Scientist: The binder covers a largely hydrophobic stretch of strands, bordered by a helix and loops, on a bacterial CYTH domain-containing protein.

The target is: MPLEIERKYLVTGMEWKQSASKPVRLCQKYIPLAAEQKGVIRIRIAGEKAFLTLKTPQVGISRGEFEYEIPPKDAEELMETFCPGHAVDKLRYIVEYEGKKWEIDEFLGSHAGLILAEIELSDAEESFAVPPWIGKEVSGDFHYSNSYLAGHPK

The starting design, a 63-residue minibinder with two helices, is: MSSAEEIKELEERRKEVRKKIRELLEFIMNTKDAEEQEKAIQEIIDLFKELREIREEEERLAQ

The two are predicted to dock like this:
């Protein structure tokens, strides 16, 4: 089973932008599931590409992730047909720090002002250097999950 | 069977798989039973594996 293992943090400054890639705009919506179903079904438009993603329930900082690229027109149709909730809209930057790739998400729209950083790990115990712009760890806090944010626009 | 015919068959199979995925998403949206949703999610995961196999075979035929 392909695993996503990641840690998530609040970002406490803007210094990271000096070394950041050009951003990719991510717009994503969720297919509603029963309350007991802790997995995720997501449609994401990422620049000129689009994806259908399934995530299994989270265990610690890991979960199964199955992602398939789909035509953007299909993604738009799926969003209109199956995703009645609000979109999460954000800019994703890549920053390399001490040999590790960090994904920095600058939220737009209803969550504007929120900036989150994520680092993908090869295993849950992997160590890594922490950049100076990294703040409080929010891994495992579902209030900072994209699916929660989509369901709770501000 | 020629490579062109094999590629055409893979494209038709991809269309069938995409159609099945859409039908399963429609079922998931219209049910409130978590166990039925889990079964449909598992079917979609299996269909993703099939889409990956189709892509791998297309790449093999294209070299």

Colleague: Every structure and binding verdict here is computed, and none has been checked by experiment. Each candidate is built on the running best and compared with it.

Scientist: Would the binder bind better or worse after Ile41Val/Leu51Asn?

Colleague: Far worse, by prediction. Binder Ile41 starts against target Gln37 and Ile41, and binder Leu51 against target Tyr68. The candidate cannot be placed reliably, but shrinking one hydrophobic side chain and making another polar plausibly undermines the second helix's grip.

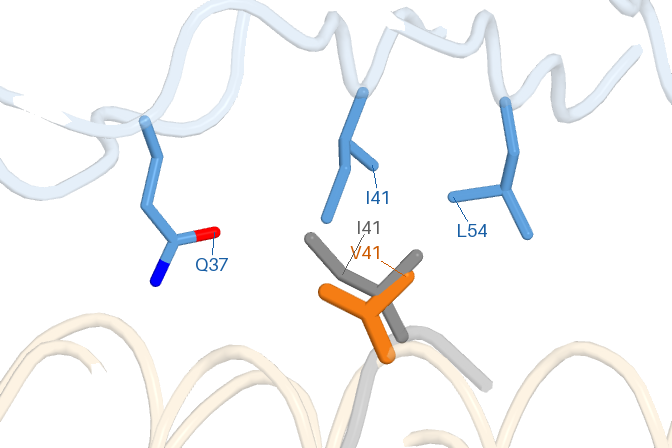
Ile41Val near target Gln37, Ile41 and Leu54, with the old side chain gray, the new orange and target residues blue. Here and below, any dashes link polar atoms that lie close in one sampled model; some don't hold up in repeat predictions, and the text doesn't count them.

Scientist: Is Arg18Gln/Phe48Trp favourable or unfavourable for binding?

Colleague: Unfavourable in the model, with no dependable placement. Binder Arg18 only grazes the target, whereas binder Phe48 lies across target Leu52, Leu54, Phe66 and Tyr68. Tryptophan may be too bulky there, though either mutation could contribute.

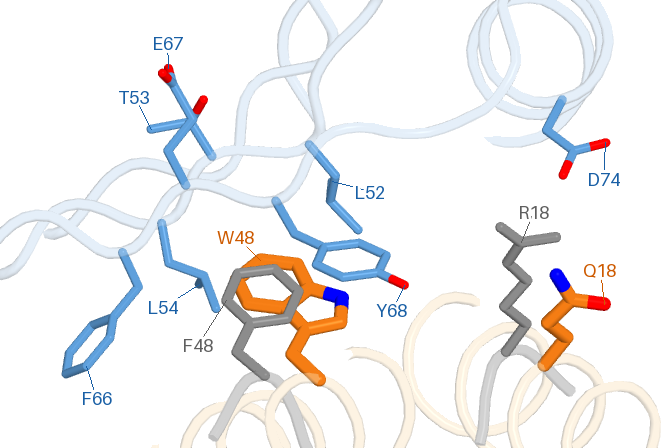
Phe48Trp and Arg18Gln with target Leu52, Leu54, Phe66 and Tyr68.

Scientist: What does Arg22Ser/Leu25Tyr/Ala34Arg do to the interaction?

Colleague: It is predicted to loosen it greatly. Binder Arg22 forms a salt bridge with target Glu77, binder Leu25 nestles among target Ile31, Ile41 and Phe82, and binder Ala34 is peripheral. The new arrangement is uncertain, but serine cannot keep that bridge, and tyrosine may crowd the hydrophobic patch.

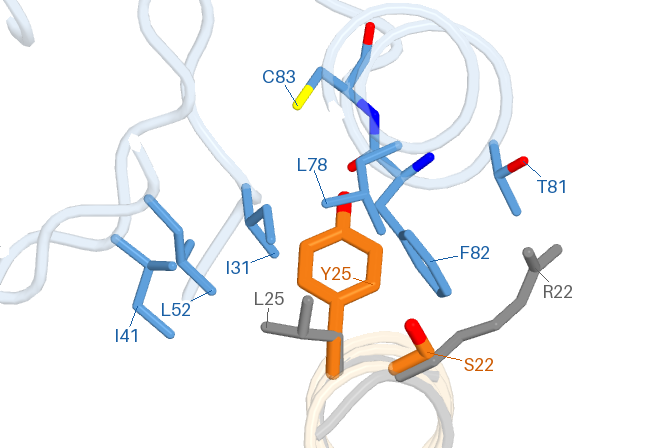
Leu25Tyr and Arg22Ser, laid onto the earlier pose, near target Ile31, Ile41 and Phe82.

Scientist: True or false: Glu26Gln/Ile28Val/Gln37Glu would boost affinity.

Colleague: False; predicted affinity falls sharply. Binder Glu26 and Ile28 rest on target Phe82 and Ile41 respectively, while binder Gln37 hydrogen-bonds to the backbone of target Ala34. No convincing complex emerges; shorter reach at binder position 28 and a charge at 37 are possible causes.

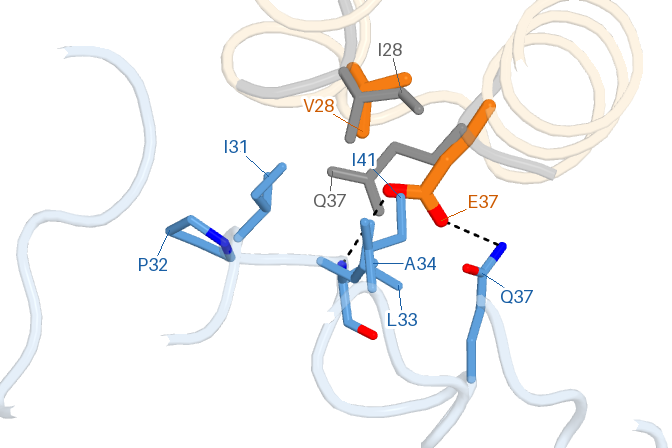
Gln37Glu and Ile28Val beside target Leu33, Ala34 and Ile41.

Scientist: Does Ile21Val/Ile41Leu weaken or strengthen binding?

Colleague: It weakens predicted binding. Binder position 21 still brushes target Leu52, binder Leu41 keeps isoleucine's partners, and binder Ala34 gains contact with target Glu36. The contacts don't explain the decline.

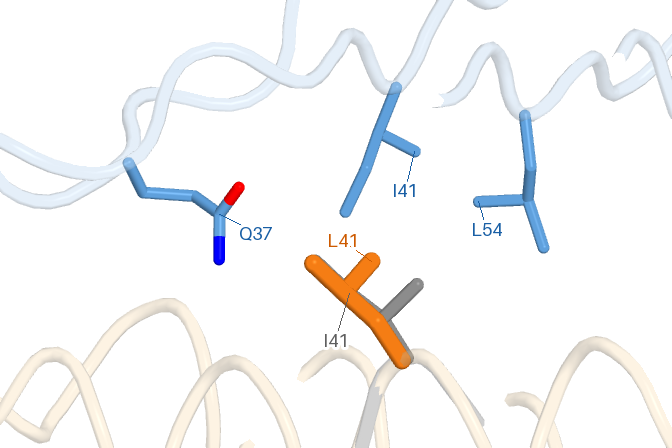
Ile41Leu beside target Gln37, Ile41 and Leu54.

Scientist: Is binding better or worse after Arg14Glu/Met29Tyr?

Colleague: Far better, as computed, so this becomes the running best. Binder Glu14 hydrogen-bonds to target Tyr68, which arginine hardly reached. Binder Tyr29 keeps methionine's contacts with target Phe82 and Pro84 and adds Pro32. Aromatic rings sit well against prolines, which may help, but neither mutation can take the credit alone.

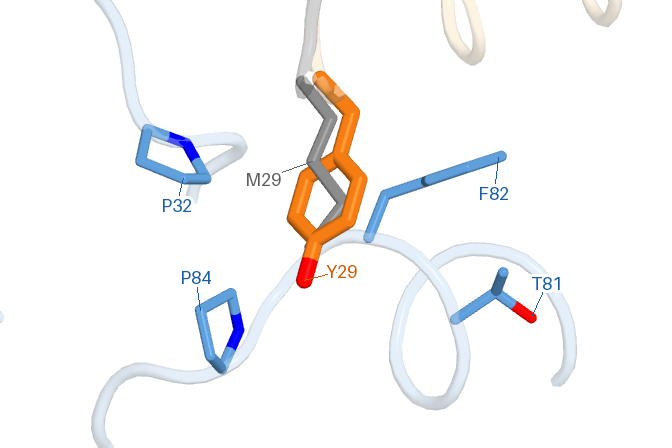
Met29Tyr among target Pro32, Phe82 and Pro84.

Scientist: Is Arg22Ile/Ala34Leu favourable or unfavourable?

Colleague: Unfavourable, the prediction says. Binder Leu34 adds contact with target Gln37, but binder Glu38 loses its hydrogen bond to that residue. Binder Ile22 gives up target Glu77 and Phe82 and merely skims Leu78, so it may be too short to cover the target helix.

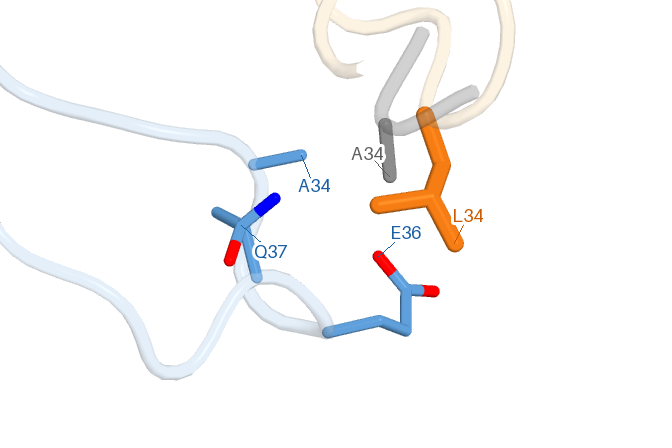
Ala34Leu beside target Ala34, Glu36 and Gln37.

Scientist: What does Ile41Phe/Phe48Ile do to the interaction?

Colleague: It tightens the modelled interaction, and both mutations carry forward. Binder Phe41 keeps target Ile41 and trades Gln37 for the hydrophobic Leu33 and Leu54. Binder Ile48 covers less than phenylalanine did but retains target Phe66 and Tyr68. The ring may be more useful at its new place along the helix.

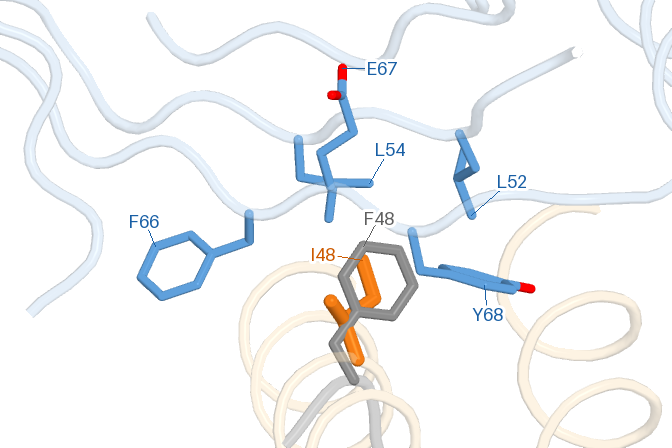
Phe48Ile with target Leu52, Leu54, Phe66 and Tyr68.

Scientist: True or false: Ile21Trp/Ala34Glu/Glu38Asn would raise affinity.

Colleague: False; computed affinity goes down. Binder Trp21 extends from target Tyr68 to Leu52 and Ile70, and binder Asn38 gains a hydrogen bond to target Gln37. However, binder position 34 loses its backbone hydrogen bond to that residue and brings a negative charge beside target Glu36. Repulsion may outweigh the gains.

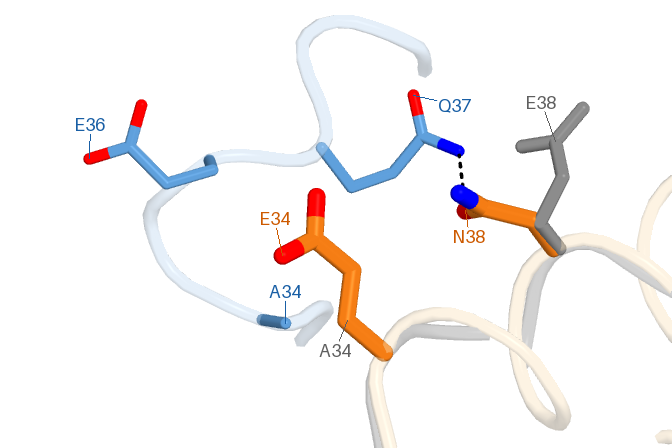
Ala34Glu and Glu38Asn near target Ala34, Glu36 and Gln37.

Scientist: Does Arg22Ser/Glu38Lys/Phe41Asp weaken or strengthen binding?

Colleague: It weakens it greatly in the model, and the binder sits differently. Its Asp41 pairs with target Lys17, its Ser22 moves to target Leu108 and Gly109, and its Lys38 finds no lasting partner. Burying a carboxylate where phenylalanine sat would be costly, which may drive the move.

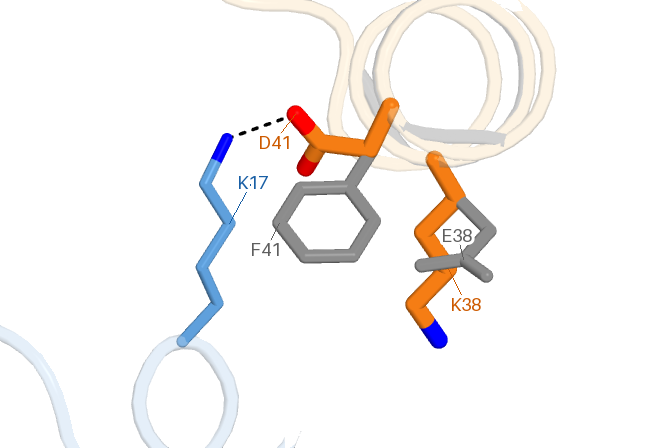
Phe41Asp and Glu38Lys with target Lys17, the old binder laid onto the new pose.

Scientist: Would it bind better or worse after Arg18Phe/Glu38Gly/Leu51Met?

Colleague: Better, by prediction, making this the running best. Binder Arg18 lay against target Tyr68; phenylalanine instead meets Asp74 and Leu78 on the target helix. Binder Met51 keeps target Tyr68, and binder position 38 stays marginal. The new hydrophobic contact could explain the gain, though no mutation is isolated.

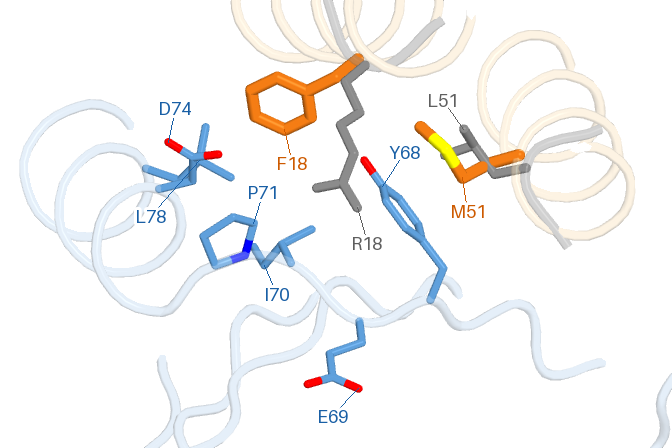
Arg18Phe and Leu51Met with target Tyr68, Asp74 and Leu78.

Scientist: Is Leu25Ile/Tyr29Met favourable or unfavourable?

Colleague: Unfavourable, as modelled. Binder Ile25 keeps target Ile31 and Phe82 but loses Ile41 and Leu78, while binder Met29 exchanges target Pro84 for Ile31. Binder Ile28 also leaves target Ile41. This patch seems to care about shape as well as hydrophobicity.

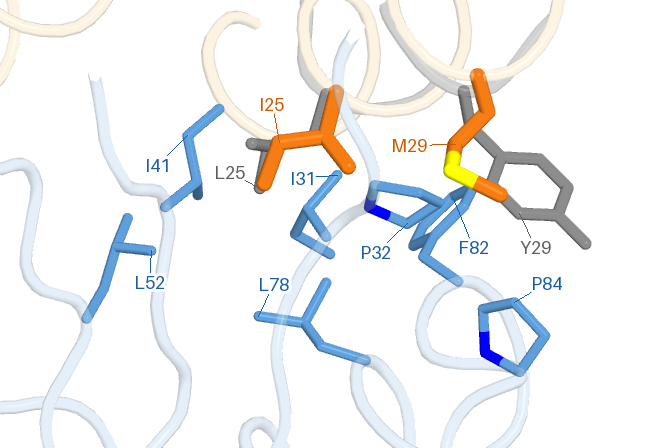
Leu25Ile and Tyr29Met among target Ile31, Ile41, Leu78, Phe82 and Pro84.

Scientist: What does Phe18Tyr/Ile28Arg/Ala34Thr do to the interaction?

Colleague: It loosens the predicted interaction considerably. Hydrogen bonds appear from binder Tyr18 to target Asp74, binder Arg28 to target Pro32 and Gln37, and binder Thr34 to target Glu36. But binder position 18 loses target Leu78, and arginine puts a charge by hydrophobic target Ile41. The new bonds may not repay the cost of stripping water from polar groups.

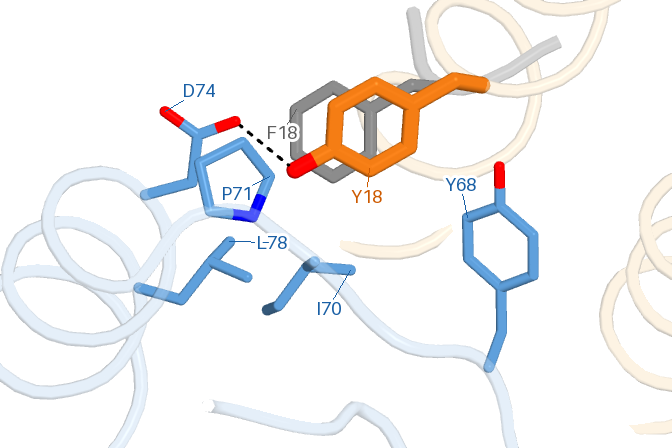
Phe18Tyr near target Ile70, Asp74 and Leu78.

Scientist: True or false: Ile21Ser/Leu25Met/Phe41Asn would boost affinity.

Colleague: False; expected affinity drops steeply, and the binder has no trustworthy placement. Its Ile21 rested on target Tyr68, and its Leu25 and Phe41 flanked target Ile41. Small polar replacements at two of these positions probably leave that hydrophobic surface poorly covered.

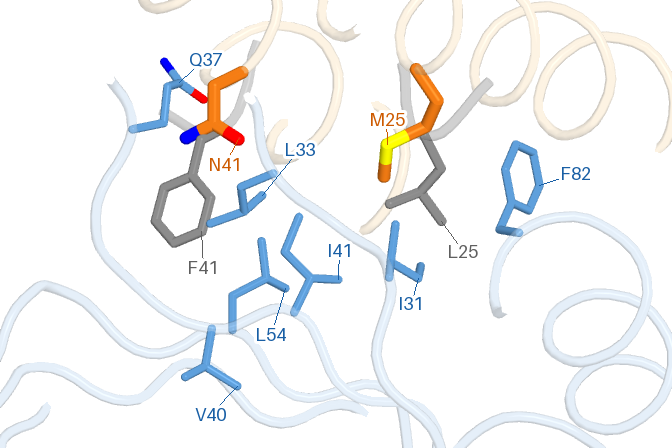
Phe41Asn and Leu25Met with target Leu33, Ile41, Leu54 and Phe82.

Scientist: Does Phe41Tyr/Ile44Phe weaken or strengthen binding?

Colleague: It weakens computed binding severely. Binder Tyr41 keeps phenylalanine's partners and hydrogen-bonds to the backbone of target Lys55, while binder Phe44 spreads from target Leu54 to Ile41 and Leu52. Elsewhere, binder Ile21 and Arg22 lose target Tyr68 and Phe82 respectively. Extra bulk may unseat the first helix, though the contacts hardly explain so large a drop.

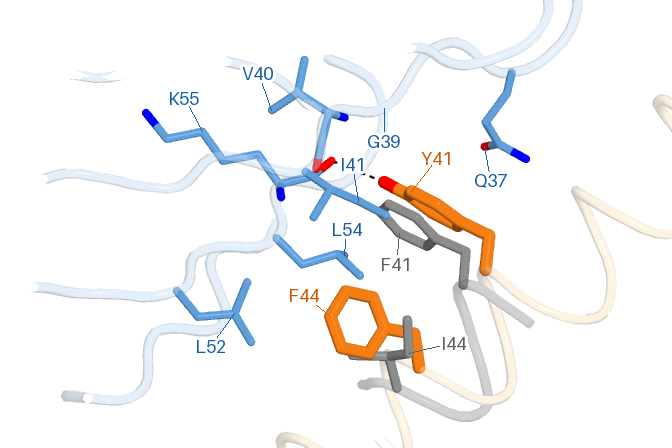
Phe41Tyr and Ile44Phe with target Ile41, Leu52, Leu54 and Lys55.

Scientist: Is binding better or worse after Arg22Tyr/Glu26Arg/Lys32Arg?

Colleague: Neither; it is predicted to be similar, so the running best stays. Binder Tyr22 replaces the salt bridge to target Glu77 with a hydrogen bond and lies on target Leu78 and Phe82, apparently an even trade. Binder position 26 meets target Phe82 with either charge, and binder position 32 remains unengaged.

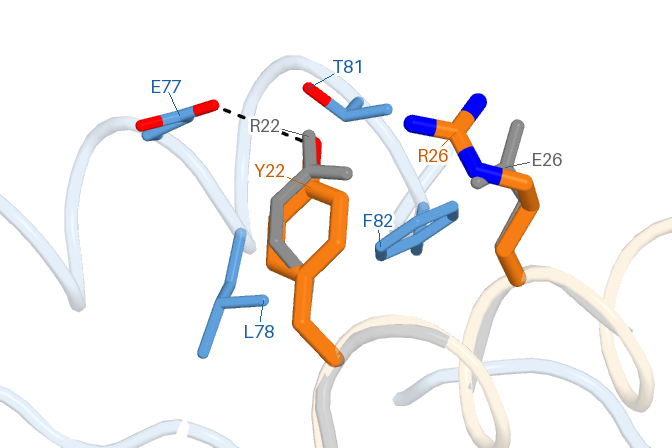
Arg22Tyr and Glu26Arg near target Glu77, Leu78 and Phe82.

Scientist: Is Phe41Glu/Ala62Arg favourable or unfavourable?

Colleague: Strongly unfavourable, by prediction. Binder Glu41 hydrogen-bonds to target Gln37 but loses Gly39 and Leu54, and binder Ala34 loses its backbone hydrogen bond. Binder position 62 has no stable target contact either way, so charge in the hydrophobic site is the likelier cause.

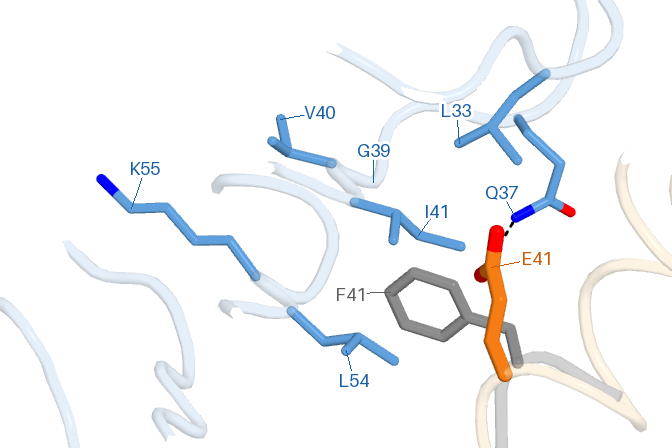
Phe41Glu among target Leu33, Gln37, Ile41 and Leu54.

Scientist: What does Arg22Trp/Arg52Lys do to the interaction?

Colleague: Nothing notable; the modelled interaction holds, and neither mutation is kept. Binder Trp22 loses the salt bridge but spreads over target Asp74, Glu77, Leu78 and Phe82, which may compensate. Binder Lys52 preserves arginine's hydrogen bond to the backbone of target Glu67.

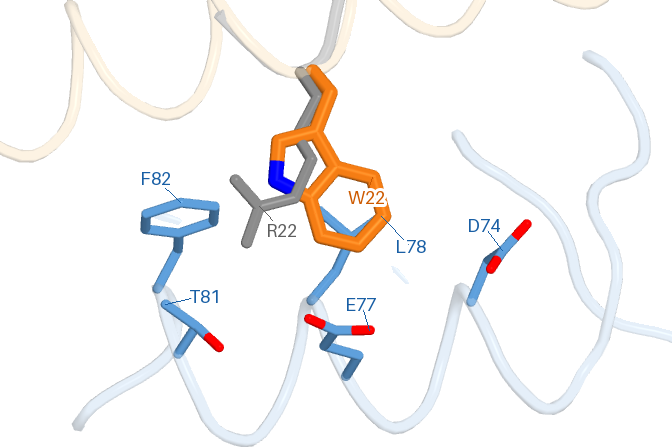
Arg22Trp with target Asp74, Glu77, Leu78 and Phe82.

Scientist: Which design is best overall?

Colleague: The one carrying Arg14Glu/Arg18Phe/Met29Tyr/Glu38Gly/Ile41Phe/Phe48Ile/Leu51Met. It is predicted to bind far better than the start, with a confidently modelled interface.

Its sequence is: MSSAEEIKELEEREKEVFKKIRELLEFIYNTKDAEEQGKAFQEIIDLIKEMREIREEEERLAQ

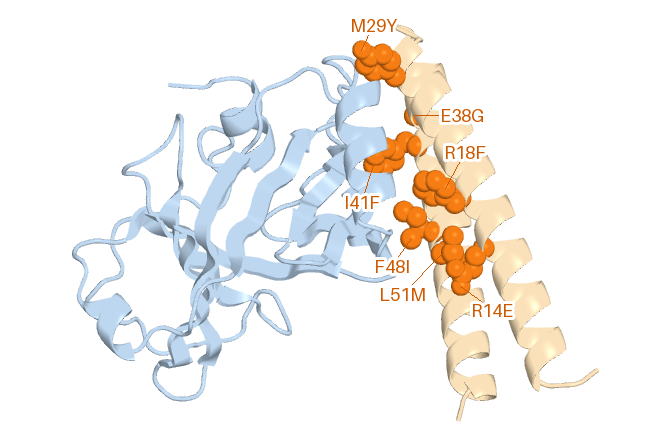
The final complex, with the target pale blue, the binder pale orange and side chains that differ from the start as orange spheres.

Scientist: So what does this target want from a binder?

Colleague: The predictions favour closely fitted hydrophobic side chains on both binder helices, although the mutations come in groups, so individual preferences are inferences. On the first helix, that means Phe18 against target Leu78, Ile21 against target Tyr68, Leu25 and Ile28 around target Ile41, and Tyr29 by target Pro32, Phe82 and Pro84. Binder position 22 seems to need reach more than charge: arginine, tyrosine and tryptophan all span target Glu77 and Phe82.

On the second helix, they favour Phe41 among target Leu33, Ile41 and Leu54, with binder isoleucines at 44, 45 and 48 and Met51 covering the target strands through Phe66 and Tyr68. Binder Ala34, Gln37, Arg52 and Arg55 supply hydrogen bonds around the edges.

They disfavour polar or charged residues at binder position 41, short ones at 22, arginine at 28, larger replacements for Ala34, and extra bulk at 44 or 48. Added hydrogen bonds or contacts are not worth pursuing at the expense of the hydrophobic fit.